Substitutions in an antibody Fv against a DUF2922 domain-containing protein

The target is a DUF2922 domain-containing protein: MKEWKISFFNKDGVQDSMTISADTCPSIEEAATLVRSKLYPVAAELDEVNLPDTVASPVAKTLKSQHSVEITAITEVA

The starting Fv, numbered sequentially along each chain: VH: QITLKESGPTLVKPTQTLTLTCTFSGFSLADTPMFDSWIRQPPGKALEWLASILSPTVKFYNPSLKSRLTVTKDTSKNQVVLTMTNMDPVDTATYYCARNLGPYPKYWGQGTLVTVSS VL: DIQMTQSPSSLSTSVGDRVTITCRASQDVRNFVAWYQQKPGKAPKLLIYDATSLQSGVASRFSGSGSGTDFTFTISSLQPEDVATYFCQQVDSTATTFGQGTKLEIK

Here is the predicted structure of the unmutated complex.
Amino acid sequence: MKEWKISFFNKDGVQDSMTISADTCPSIEEAATLVRSKLYPVAAELDEVNLPDTVASPVAKTLKSQHSVEITAITEVA
Amino acid sequence: QITLKESGPTLVKPTQTLTLTCTFSGFSLADTPMFDSWIRQPPGKALEWLASILSPTVKFYNPSLKSRLTVTKDTSKNQVVLTMTNMDPVDTATYYCARNLGPYPKYWGQGTLVTVSS
Amino acid sequence: DIQMTQSPSSLSTSVGDRVTITCRASQDVRNFVAWYQQKPGKAPKLLIYDATSLQSGVASRFSGSGSGTDFTFTISSLQPEDVATYFCQQVDSTATTFGQGTKLEIK
């Protein structure tokens, strides 16, 4: 189990991060899902309920457009 | 209406492998990707998180139990499955599955008591 | 891992009283704390998330406050149906941990 640092700009344009444990490097979409679910748990749940049966929008794009949060890097910790 | 139900053996002998299944009703796991968690509670003790799963590639395990745990999500059966190897009497607990609100377990099953005894 | 220490371990008080339960994290967990209610023989119920946010459908007499390492859960006016054990949880780490619980009883 490795640790991964997900770096992102928060809604105020300030660099922030969260650390996760995973065997492999998460993809950008997986990282965006993790960040959205942690920072905006109600919005993430409402998207599940309110999303149409159509193809879902990419989470990283939604995170940026709806919350002004952008993933900047995913790096292995030590 | 989301409901969760844990199923599996209620009595397990030491060294055996426990397999628990959480069956979801009221929605489709294939259509609603969120974290689902397994949490246990020994009688009269604190809750202990075991594992969480979003997808086949995004899953987390309690570091102290990682070598004994496997979590999988079978969207075709609407199920999340926990496997725990080398059971011991100290693993006697009520086992819950839950669907998370973000990182927080929110929708819980009723729990199933698993007793580990000779 | 991050330890969550609750105080008190048990509490007996009267209907209508204000109840305060505290939880201390062994390190800074920002605002990533939840509070749960558990009645005997039942699964926990999420009351508060993100330290202060009231979960939908939860009575307004329940509230949470704090950030960093010190967190407080409050019942403004205790009701008979609030007899339960209450737990805090941190989710700042993916290795999430729960407090040991506070058993609340009515005199």

All structures and binding changes here are computed predictions, not laboratory measurements.

Which better describes the variant with K to S at VH position 106 and V to I at VL position 91: a stronger binder than its parent, the starting Fv, or a weaker one? A far weaker one, as predicted. In the parent, VH K106 in CDR-H3 forms a salt bridge with target E45, and VL V91 in CDR-L3 makes a backbone hydrogen bond to target K38. The variant cannot be placed reliably on the target. Losing the lysine is a plausible cause, though either substitution could be responsible, and neither is kept.

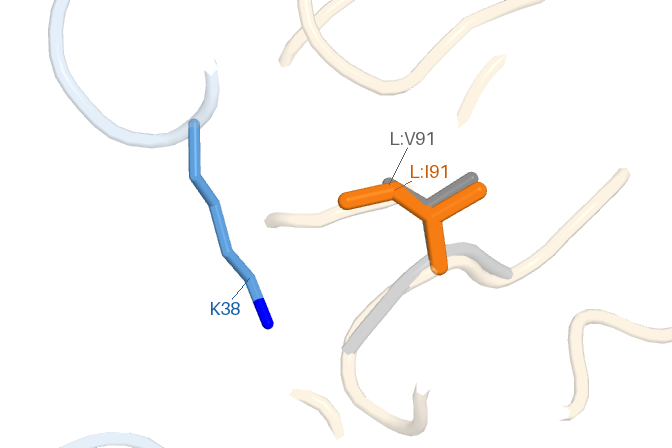
V to I at VL position 91, overlaid on the parent's pose near target K38, with the old side chain gray, the new one orange and the target blue. The close-ups each come from a single predicted structure, whose polar contacts are dashed; the text counts only contacts that most of the models share.

Is T to V at VL position 94 harmful or helpful to the complex? Harmful, by prediction, so it is dropped. This CDR-L3 threonine rests against target I20, and with valine the binding pose becomes uncertain. Valine has nearly the same shape but replaces a hydroxyl with a methyl, which suggests that the polar group matters here.

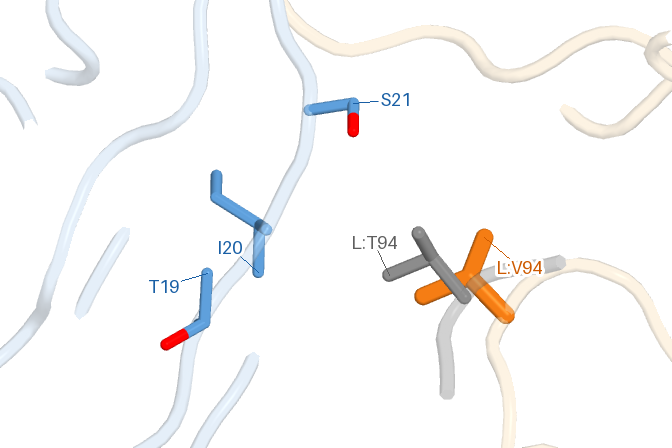
T to V at VL position 94, with target T19, I20 and S21.

Does Y to N at VH position 61, with Y to V at VL position 49, leave binding intact? No, it severely impairs predicted binding, and the parent stays. VH Y61 in CDR-H2 has no consistent target contact, whereas the framework residue VL Y49 lies against target P41 and V42. No dependable pose emerges, but valine may be too short to cover that hydrophobic patch.

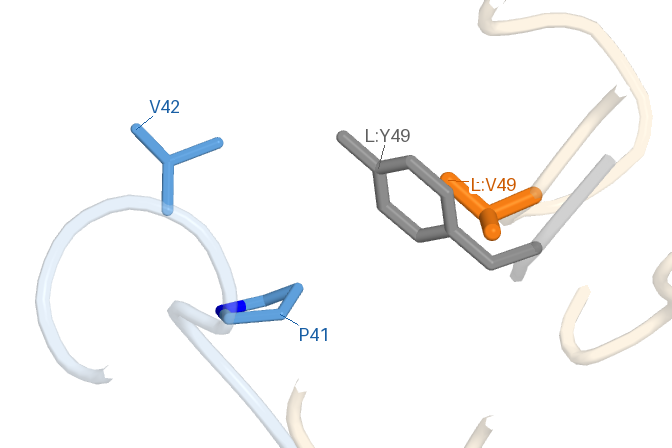
Y to V at VL position 49, with target P41 and V42.

Is the variant with T to Y at VH position 57 and Y to V at VL position 49 a stronger binder? No, it is predicted to be much weaker and is discarded. In the parent, VH T57 in CDR-H2 hydrogen-bonds to target E30. The variant puts a bulky ring there while again removing the one beside target P41 and V42. Its placement is uncertain, and suspicion falls on the recurring VL substitution, although its effect is not isolated.

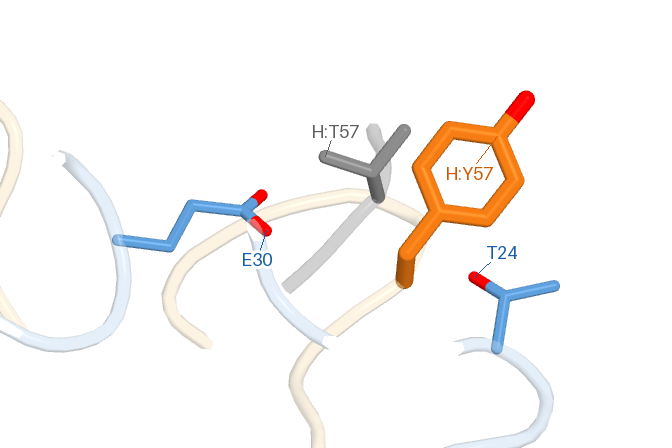
T to Y at VH position 57, with target T24 and E30.

Does T to N at VH position 32, with K to R at VH position 106, damage the interface? Yes, binding is expected to suffer greatly, so neither is kept. VH T32 in CDR-H1 only grazes target E48, while VH K106 pairs with target E45. Arginine preserves the positive charge, yet the variant has no reliable pose. The site may need lysine's particular shape, or the asparagine may do the harm.

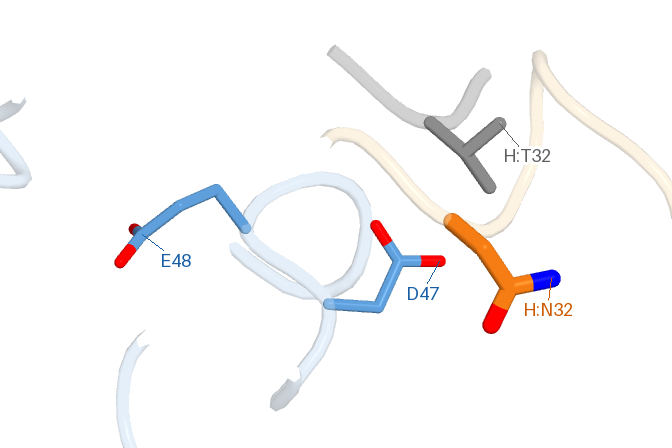
T to N at VH position 32, with target D47 and E48.

Which better describes the variant with R to G at VL position 30: stronger than the parent, or weaker? Weaker in the prediction, and it is set aside. This CDR-L1 arginine forms a salt bridge with target D16 but also sits near the like-charged target K38. Glycine makes no lasting contact, so the attraction probably outweighs the repulsion. Elsewhere, VL V91 loses its backbone bond to target K38, the hydrogen bond to target E30 passes from VH T57 to VH S55, and VH Y61 meets target M1.

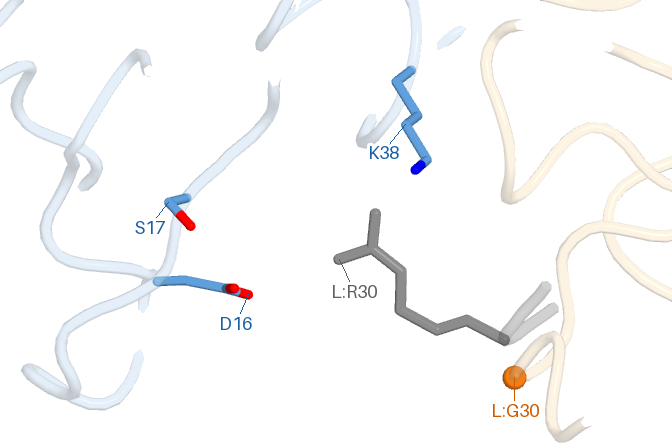
R to G at VL position 30, with target D16, S17 and K38.

Is K to F at VH position 106, with Y to W at VL position 49, harmful or helpful? Very harmful to modelled binding, so the parent stands. Phenylalanine cannot form the salt bridge with target E45, and tryptophan may be too large for the tyrosine's place against target P41 and V42. The variant has no trustworthy pose, and the two effects cannot be separated.

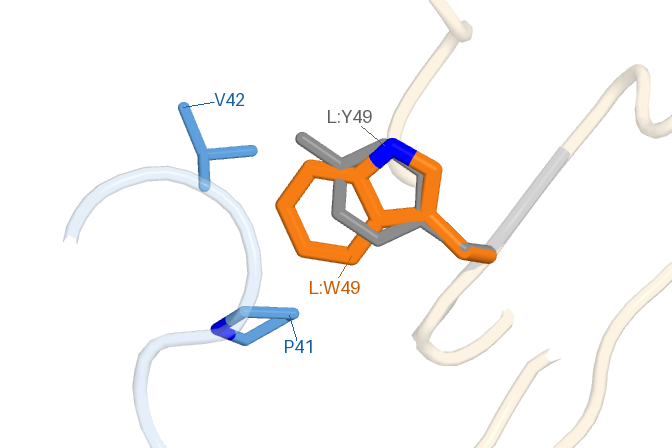
Y to W at VL position 49, overlaid on the parent's pose near target P41 and V42.

Does D to K at VH position 31 leave binding intact? Yes, and it improves predicted binding, making this variant the new parent. The CDR-H1 aspartate only brushes target E48, another acid. Lysine forms a salt bridge with target D53, and VH R99 gains one with target E48. Reversing the charge probably suits this acidic stretch of the target.

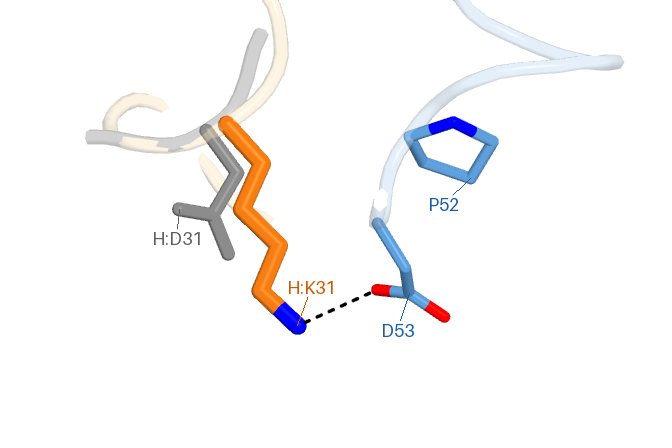
D to K at VH position 31, with target P52 and D53.

Is the variant with D to Y at VL position 92 a stronger binder? No, it is predicted to bind about as well, and it is not adopted. Both residues make a backbone hydrogen bond from CDR-L3 to target K38, which may explain why such different side chains are tolerated. VL R30 no longer sits close to target K38, with no evident benefit.

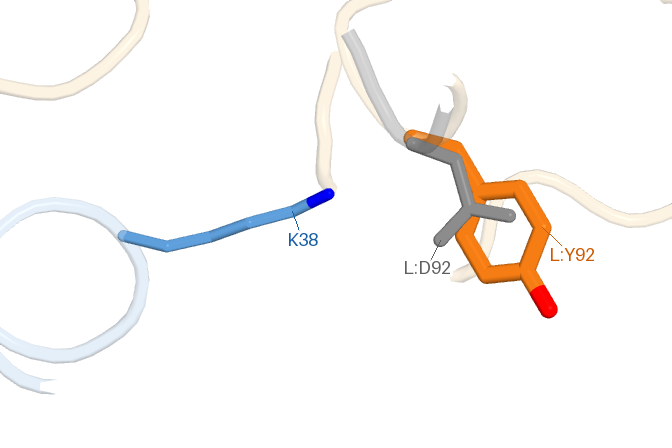
D to Y at VL position 92, with target K38.

Do M to I at VH position 34 and F to P at VH position 35 damage the interface? No, binding is expected to hold, though the parent is retained. In CDR-H1, methionine's packing against target E45 gives way to glancing contacts with target S37 and E48, and proline scarcely reaches target L34, where phenylalanine rested. VH L54 shifts from target T33 to E30, while VH T32 and V58 lose their packing against target E48 and L34, respectively. The contacts do not explain why these losses cost so little.

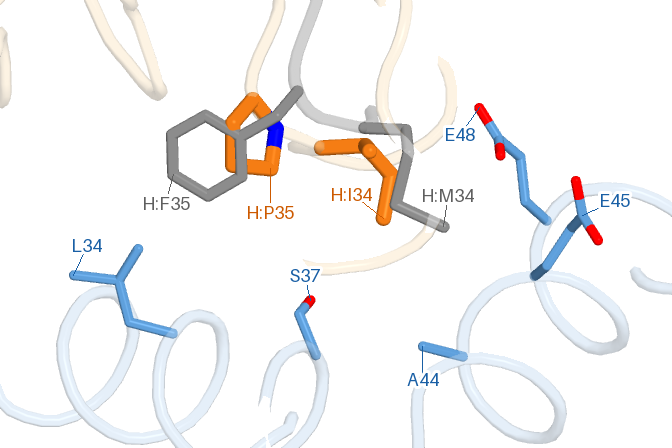
M to I at VH position 34 and F to P at VH position 35, with target L34, S37, A44, E45 and E48.

Which better describes the variant with V to T at VH position 58 and K to N at VH position 106: stronger or weaker? Far weaker, by prediction, and both are dropped. In CDR-H2, threonine trades valine's packing against target E30 and L34 for a hydrogen bond to E30. The short, neutral asparagine hardly reaches target E45, and the salt bridge is gone. Another steep fall on replacing VH K106 points to that lysine, although it has not been changed alone.

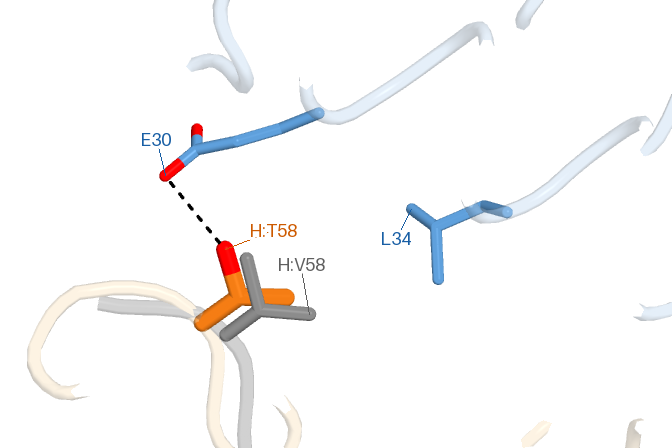
V to T at VH position 58, with target E30 and L34.

Is F to L at VH position 35, with P to F at VH position 103, harmful or helpful? Helpful to computed binding, and this variant becomes the parent. Leucine keeps the contact with target L34. In CDR-H3, proline meets only target K38, whereas phenylalanine spreads across M18, L34, S37 and K38. VH L54 also gains contact with target E30. Burying more hydrophobic surface may help, but the credit belongs to the pair.

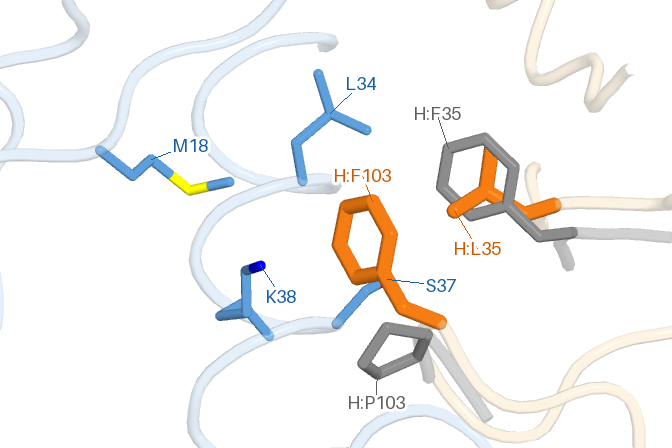
P to F at VH position 103 and F to L at VH position 35, with target M18, L34, S37 and K38.

Does L to H at VH position 101, with Y to V at VL position 49, leave binding intact? No, it impairs predicted binding, and neither is carried forward. The CDR-H3 leucine lies against target P41 and E45. Histidine touches both and V42, adding hydrogen bonds to E45 and the backbone of P41 and V42. VL V49, however, loses the tyrosine's hold on target P41 and V42. The new bonds may not repay that loss, since burying polar groups also costs them their bonds to water.

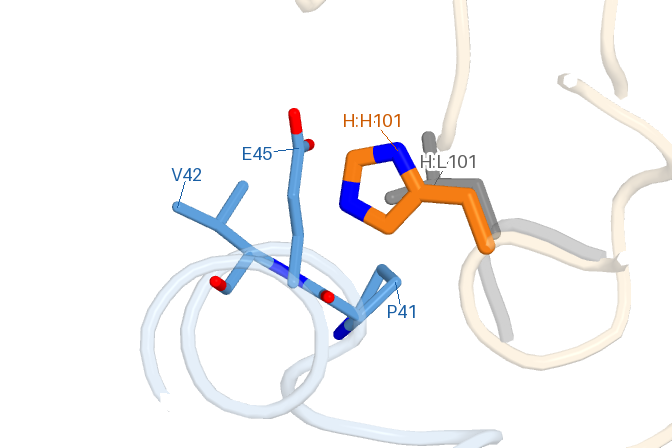
L to H at VH position 101, with target P41, V42 and E45.

Is the variant with F to L at VH position 103 and Y to F at VL position 49 a stronger binder? No, its modelled binding is about the same, so the parent stays. VL F49 still covers target P41 and V42, suggesting that the ring matters more than the hydroxyl. VH L103 keeps target S37 and K38 but gives up M18 and L34. VH Y61 also leaves target M1, and VL V91 loses its backbone bond to target K38. New salt bridges, from VL R30 to target D16 and VL D92 to target K38, may compensate.

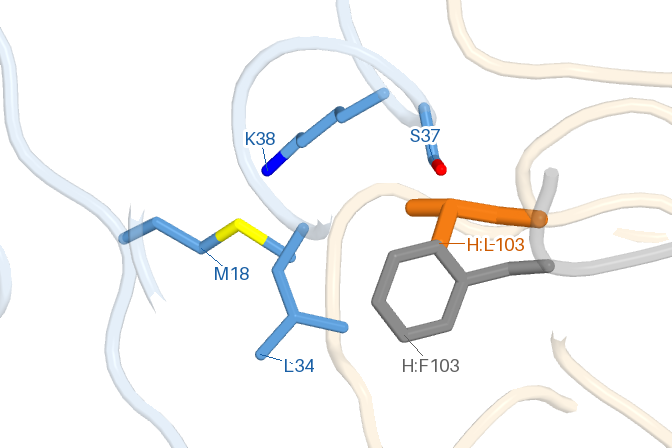
F to L at VH position 103, with target M18, L34, S37 and K38.

Do F to Y at VH position 60 and T to H at VL position 96 damage the interface? No, binding is expected to benefit, and both are kept. In CDR-H2, tyrosine stays against target I20 and S21 but leaves L34, while VH L54 leaves target E30. New backbone hydrogen bonds join VH T57 to target D23 and VH K59 to target S21. VL position 96, in CDR-L3, has no stable target contact before or after. CDR-H2 may fit better along the target's strand, but neither substitution can be credited alone.

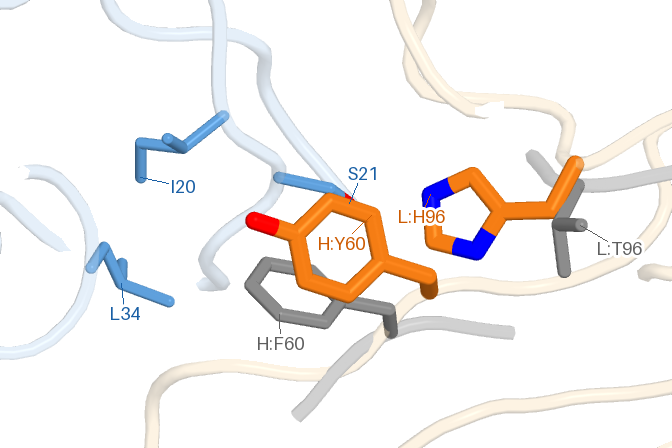
F to Y at VH position 60 and T to H at VL position 96, with target I20, S21 and L34.

The best design overall carries VH K31, L35, Y60 and F103 with VL H96, and is predicted to bind far better than the start, with a confidently modelled interface: VH: QITLKESGPTLVKPTQTLTLTCTFSGFSLAKTPMLDSWIRQPPGKALEWLASILSPTVKYYNPSLKSRLTVTKDTSKNQVVLTMTNMDPVDTATYYCARNLGFYPKYWGQGTLVTVSS VL: DIQMTQSPSSLSTSVGDRVTITCRASQDVRNFVAWYQQKPGKAPKLLIYDATSLQSGVASRFSGSGSGTDFTFTISSLQPEDVATYFCQQVDSTAHTFGQGTKLEIK

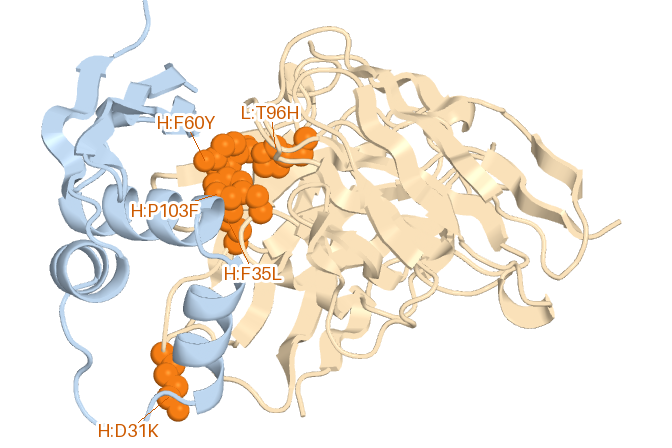
The final complex, with the target pale blue, the Fv pale orange and the side chains that differ from the start as orange spheres.

The predictions favor positive side chains facing the target's acids: VH K106 at E45, VH R99 at E48 and VL R30 at D16. They also prefer lysine to aspartate at VH position 31, although its bridge to target D53 is not among the final contacts.

For packing, they favor tyrosine or phenylalanine at VL position 49 over target P41 and V42, with VH L101 alongside, and a sizable hydrophobic residue at VH position 103 against target S37 and K38. Along the target's strand at I20 and S21, they favor VH Y60 with neighboring backbone hydrogen bonds, and threonine at VL position 94, which in the final design also hydrogen-bonds to target E3.

VH positions 34 and 35 and VL position 92 appear tolerant. The predictions argue against glycine at VL position 30 and valine at VL position 94 and, from paired substitutions only, against valine or tryptophan at VL position 49 and against replacing VH K106, even with arginine.